Q: An arginine sits beside a phenylalanine in a loop of the target, a cell wall hydrolase SleB domain-containing protein. How does a 65-residue minibinder meet it?
The target sequence, possibly one domain of the protein: MTEAILCLAIAIYNESKGEPTKGQYAVAEVIHNRSNHNDYPDSYCGVVKQRGQFSWYKGSQSLKPPKHENKAWDESLKVAKNFSTKKTNYTKGSLYFNHQRLGVRFGKTLKCKIGNHVFF
The starting binder: SRAEELKRAFRTALPEEASLDEVASLYEMLRELGLNPRRYRNPSSEARYLVDQAEKEYDEYKRSQ

The predicted pose of the binder on its target:
Amino acid sequence: MTEAILCLAIAIYNESKGEPTKGQYAVAEVIHNRSNHNDYPDSYCGVVKQRGQFSWYKGSQSLKPPKHENKAWDESLKVAKNFSTKKTNYTKGSLYFNHQRLGVRFGKTLKCKIGNHVFF
Amino acid sequence: SRAEELKRAFRTALPEEASLDEVASLYEMLRELGLNPRRYRNPSSEARYLVDQAEKEYDEYKRSQ
């Protein structure tokens, strides 16, 4: 398992465990889209480690898989591997997402709602 | 009240449970109510960082209007 896939899977797990599969792909898309954008680091791990972007990231220990059998983790890892093989674009190139309670940030345009998240 | 809920969310969510996008949304909501979000920020250096970024982006947006 590559470091890039691990970083992606950890982010999917922390941001979208319990969300529909489409919503898990949507999180992967945002990380991918950022990695290809000039204003962000150019790798999945760089994007995931970016200060302030992912509150669960506290350092390298935050990037360790769950030690015990974990169905949500298995789903997140499967999504990360599949996305790495064939990219989706449900989010229409979104660079951001929030829980629907917080909504779309000022100056941004809603691109889709999937599960409990809005992507923009 | 809505204002009191937002003040509490802004203080208690930072810095352990909120990303910049979440902080920015809360910042914007407080500013829409005419409140100064910095009065409700918890004092941590990470909370300060996130609020500084949210304020910068909000100010840039308002200047473009």
């Amino acid at each position: 398992m590559t470091e890039a896939i691990l970083c992606l899977a950890i982010a999917i797990y922390n941001e979208s465990k319990g969300e529909p599969t489409k919503g898990q792909y949507a999180v992967a898309e945002v990380i991918h889209n950022r990695s290809n954008h000039n204003d962000y680091p150019d790798s999945y791990c760089g994007v995931v480690k970016q200060r302030g972007q992912f509150s669960w990231y506290k350092g390298s220990q935050s990037l360790k898989p769950p030690k015990h059998e974990n169905k949500a983790w298995d789903e997140s890892l499967k999504v990360a591997k599949n996305f790495s093989t064939k990219k989706t674009n449900y989010t229409k190139g979104s660079l951001y997402f929030n829980h629907q309670r917080l909504g779309v940030r000022f100056g941004k345009t809603l691109k889709c709602k999937i599960g409990n998240h809005v992507f923009f | 009240s809505r204002a009191e809920e937002l003040k509490r969310a802004f203080r208690t969510a930072l810095p352990e449970e909120a990303s910049l996008d979440e902080v920015a949304s809360l910042y914007e909501m407080l500013r829409e109510l005419g409140l100064n979000p910095r009065r409700y920020r918890n004092p941590s250096s990470e909370a300060r960082y996130l609020v500084d970024q949210a304020e910068k982006e909000y100010d840039e947006y308002k200047r473009s209007q």

A: All structures and binding effects here are computed, not measured. That arginine, target R105, forms salt bridges with binder D21 and E57, while neighbouring F106 lies against binder E28, Y58 and Y61. The binder's helix 2 also covers target L102 and hydrogen-bonds to N98, on a strand. Helix 3 reaches another target loop at R51 and G52. Each variant is compared with the template, the best design so far, and all substitutions are in the binder.

Q: What does Y49L do in helix 3?

A: It is expected to reduce affinity. Y49 rests against target R51, and with leucine no reliable binding arrangement emerges. A flat aromatic ring probably offers the arginine a better surface than a shorter, branched side chain does.

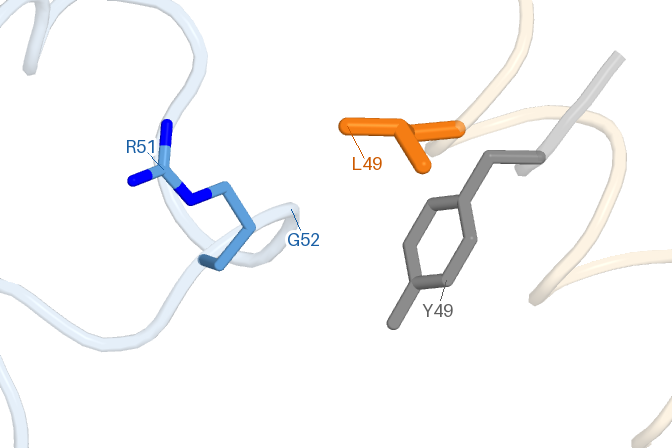
Y49L near target R51 and G52, with the old side chain gray, the new one orange and target residues blue. The close-ups each come from a single predicted structure, whose polar contacts are dashed; some don't hold up in repeat predictions, and the text doesn't count them.

Q: And E46D/Y58K, both in helix 3?

A: This variant is predicted to bind far worse. In the template, E46 pairs with target R51 and Y58 lies against F106, whereas the variant's placement is uncertain. Aspartate may be too short for the salt bridge, and lysine lacks a ring to meet the phenylalanine, but the two effects cannot be separated.

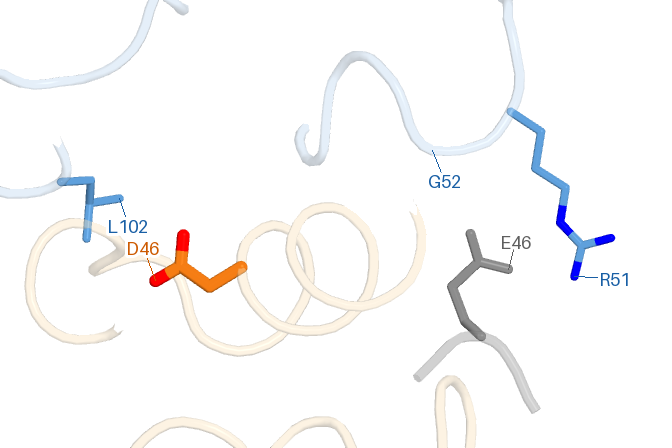
E46D, with the variant laid onto the template's pose, near target R51, G52 and L102.

Q: What about S25I/L26G in helix 2?

A: The pair is expected to reduce affinity. Both original residues touch target L102, and S25 also hydrogen-bonds to N98. The variant has no dependable docked position. Isoleucine cannot make that side-chain bond, and glycine gives up hydrophobic surface, so either could be responsible.

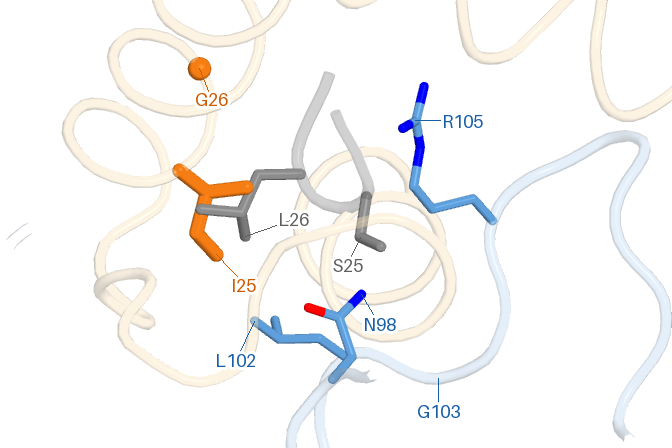
S25I/L26G, overlaid on the template's pose, near target N98, L102 and R105.

Q: How does P15E/M29K, in helices 1 and 2, fare?

A: It is predicted to bind better and becomes the template. M29 simply leans on target L102, whereas K29 hydrogen-bonds to that residue's backbone, plausibly offering its amine to the carbonyl. P15 grazes target K58 and E15 has no lasting contact, but nearby binder E17 gains a salt bridge with K58. Binder D21 loses its backbone hydrogen bond to N98. Neither substitution can be credited alone.

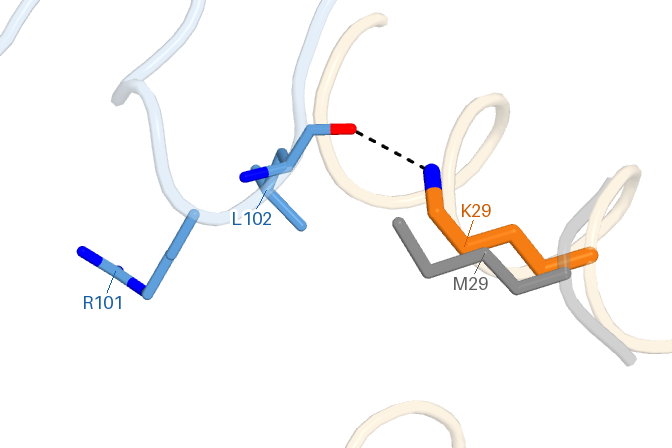
M29K beside target R101 and L102.

Q: What follows from D21E in helix 2?

A: It is expected to enhance affinity and is carried forward. D21 bridges to target R34 and R105. Glutamate gives up R34, keeps both its salt bridge and its packing with R105, and settles against Y96. The longer side chain may fit this spot more comfortably, though that does not establish a need for an acid here.

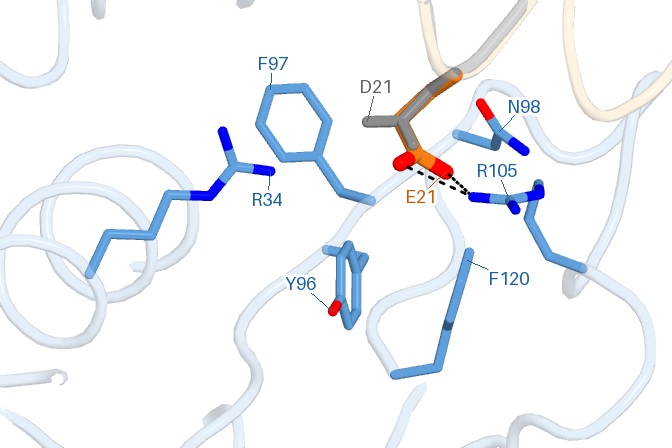
D21E among target R34, Y96, N98 and R105.

Q: And P43L/S45P, where a loop leads into helix 3?

A: Predicted binding is essentially unchanged, and the template stays. Position 43 has no persistent target contact with either residue, and position 45 only brushes R51 as serine or proline. Binder L50 loses its packing against G52, with little apparent cost.

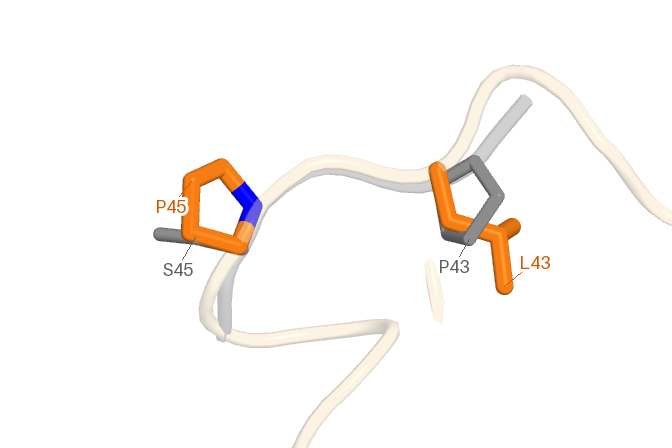
S45P and P43L, with no target residue near enough to be drawn.

Q: What happens with E21G/Y49W, in helices 2 and 3?

A: This variant is predicted to bind better and takes over as the template. W49 covers target G52 as well as R51, which suits a broad ring next to a residue with no side chain. G21 gives up the packing on Y96 and the salt bridge with R105, and only skims N98 and R105. The binder's E17 also loses its bridge to K58, while A24 and L50 loosen against R105 and G52. Tryptophan may outweigh these losses, or glycine may let the helix settle differently; the pair does not reveal which.

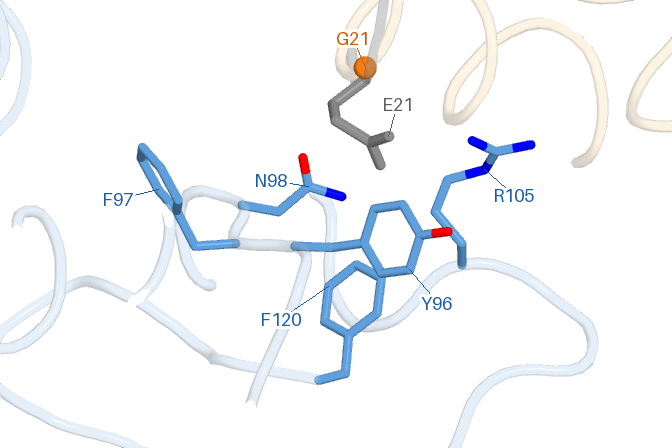
E21G near target Y96, N98 and R105.

Q: What does E28Q do in helix 2?

A: It is expected to reduce affinity. In this template, E28 lies against target R105 and F106, forms a salt bridge with the arginine and hydrogen-bonds to the phenylalanine's backbone. Glutamine preserves the F106 contacts but loses those with R105. Since the two side chains are similar in size, the missing charge is the likely cause.

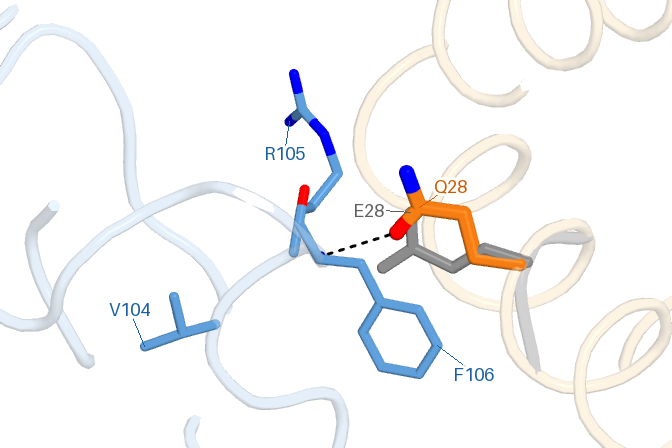
E28Q beside target V104, R105 and F106.

Q: And A24D/L26F, on the same helix?

A: Binding is predicted to be far worse. A24 lightly touches target R105 and L26 sits against L102, but the variant cannot be placed with confidence. Although an acid near arginine sounds attractive, aspartate could crowd binder E28 and repel it. Phenylalanine could also fit poorly beside L102.

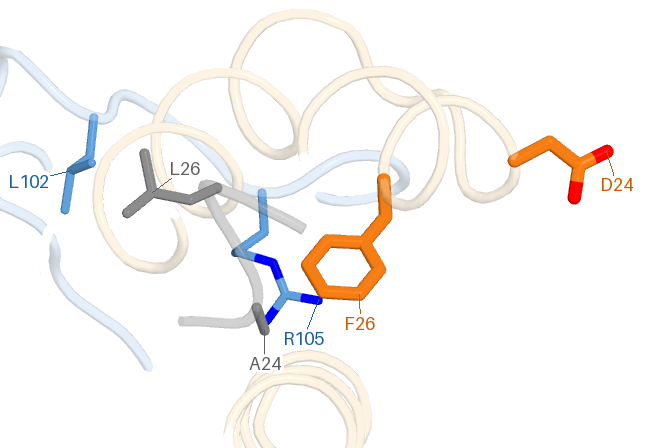
A24D/L26F, laid onto the template's pose, near target L102 and R105.

Q: What if S19H, in the loop before helix 2, is combined with E28Q?

A: The combination is expected to reduce affinity sharply. Q28 again loses R105. S19 grazes target G52, Q53 and S55, and histidine adds only faint contact with F54 and N98. The drop exceeds that of E28Q alone, suggesting that histidine adds a penalty, perhaps through its bulk, though these contacts do not show why.

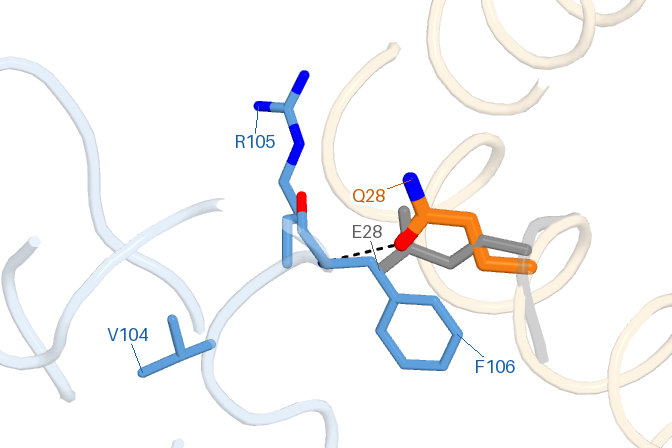
E28Q beside target V104, R105 and F106.

Q: How does A24Y fare in helix 2?

A: It is predicted to bind worse. Tyrosine presses against target R105, which alanine hardly reaches, but binder E28 loses its salt bridge to that arginine. The ring seems to gain its contact at the expense of a more useful one.

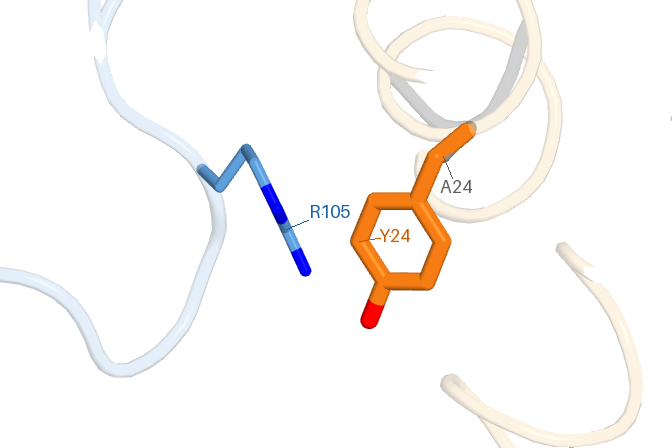
A24Y next to target R105.

Q: And E22L/A24N, also in helix 2?

A: A large reduction in affinity is expected. The template's E22 lies against target L102 and A24 is at the edge of R105, while the variant finds no convincing arrangement. Leucine removes a charge and asparagine enlarges position 24. Crowding near R105 would fit the other substitutions of A24, but E22L may contribute too.

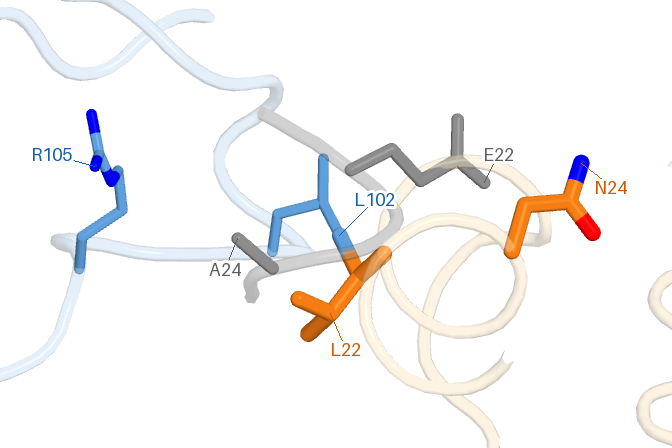
E22L/A24N near target L102 and R105.

Q: What comes of E57Q/Y61Q in helix 3?

A: This variant is predicted to bind much worse, and its position on the target is uncertain. E57 supplies a salt bridge to target R105, and Y61 covers F106 and G107. The glutamines remove a charge and an aromatic face from the same patch, so both losses could matter.

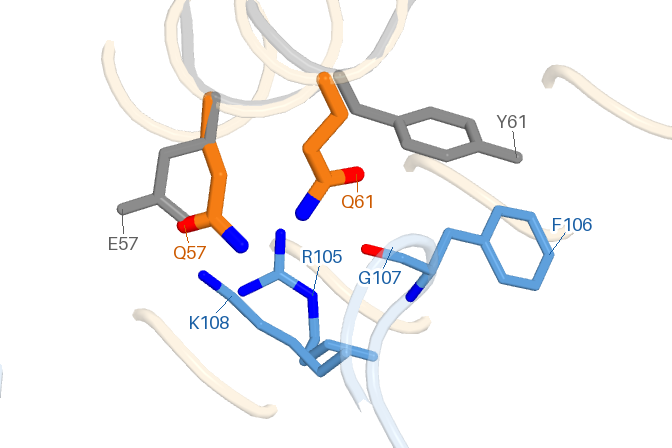
E57Q/Y61Q, overlaid on the template's pose, near target R105, F106 and G107.

Q: What about E46I, earlier in that helix?

A: It is expected to reduce affinity greatly. Isoleucine cannot replace the salt bridge from E46 to target R51, and no reliable docking remains. Together with the variant containing E46D, this suggests a need for negative charge, and possibly for glutamate's reach as well.

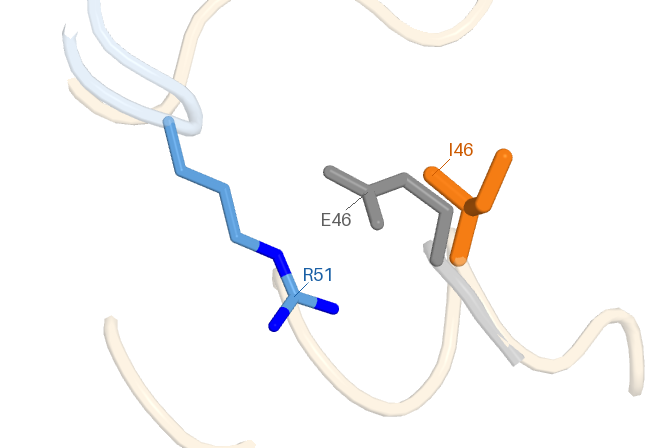
E46I beside target R51.

Q: How does E28D/E32A do in helix 2?

A: It is predicted to bind worse. D28 keeps the salt bridge with target R105 and the packing on F106, but loses the hydrogen bond to the F106 backbone and the packing on R105. Position 32 touches F106 as either glutamate or alanine. Aspartate's shorter reach is a plausible cause, although E32A may share in the loss.

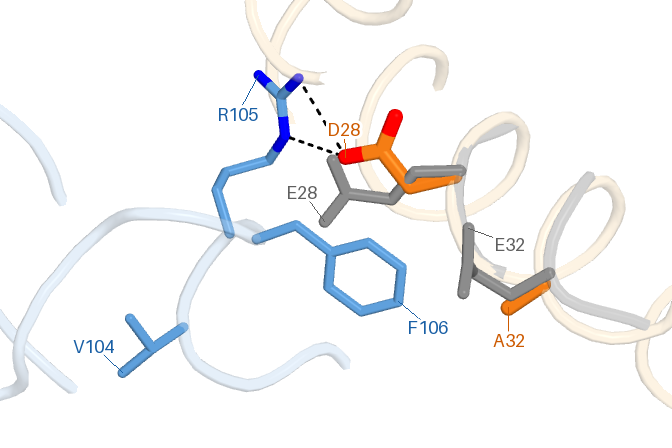
E28D/E32A near target V104, R105 and F106.

Q: And L50G in helix 3?

A: It is expected to reduce affinity substantially. L50 only brushes target G52, and glycine makes no sustained contact, a difference that seems too small to explain the result. Glycine may weaken the helix or the binder's own packing, unsettling nearby E46 and W49.

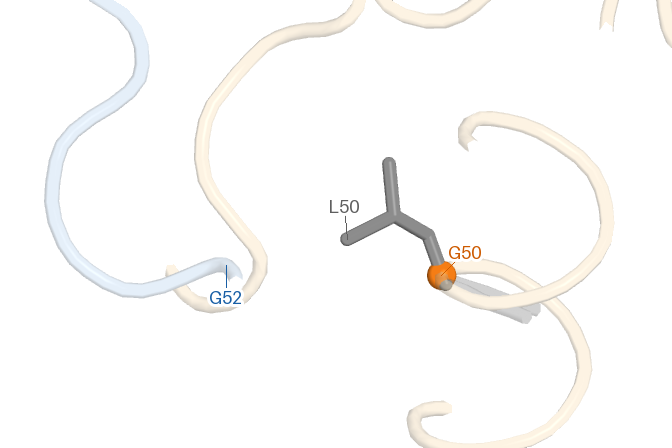
L50G near target G52.

Q: Which design is best overall?

A: It is the template from the E21G/Y49W variant, which carries P15E/D21G/M29K/Y49W relative to the start. It is predicted to bind far better than the starting binder, with a confidently modelled interface.
Its sequence: SRAEELKRAFRTALEEEASLGEVASLYEKLRELGLNPRRYRNPSSEARWLVDQAEKEYDEYKRSQ

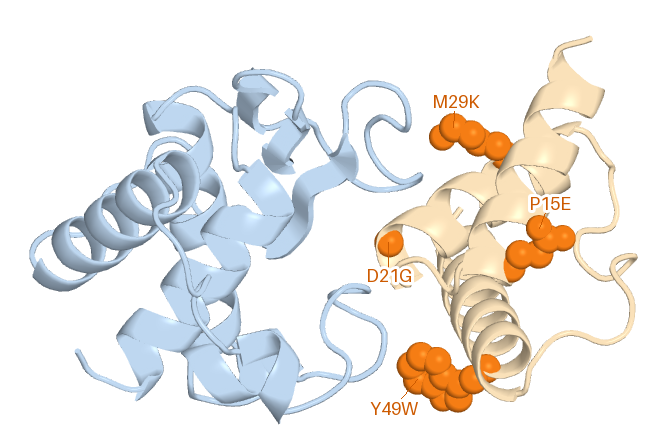
The final complex, with the target pale blue, the binder pale orange and side chains that differ from the start as orange spheres.

Q: What does this target want from a binder?

A: The predictions favor glutamates facing its loop arginines: binder E46 for target R51, and E28 and E57 for R105. E28 has both the charge for R105 and the length to reach the F106 backbone. They also favor aromatic rings, with W49 over target R51 and G52, and Y61 over F106 and G107.

Around target L102, the favored design has E22, S25 and L26 for packing and K29 for a backbone hydrogen bond. S25 also bonds to target N98, and the backbone of L20 to that of G52. Support for several of these choices comes from paired substitutions and is less certain, and L20 itself is never varied.

The predictions favor keeping A24 small and retaining L50 despite its slight target contact, while position 21 can do without an acid, at least alongside W49. They argue against neutralizing or shortening the glutamates that hold the arginines, replacing interface rings with smaller or polar side chains, and adding bulk at position 24 or probably 19.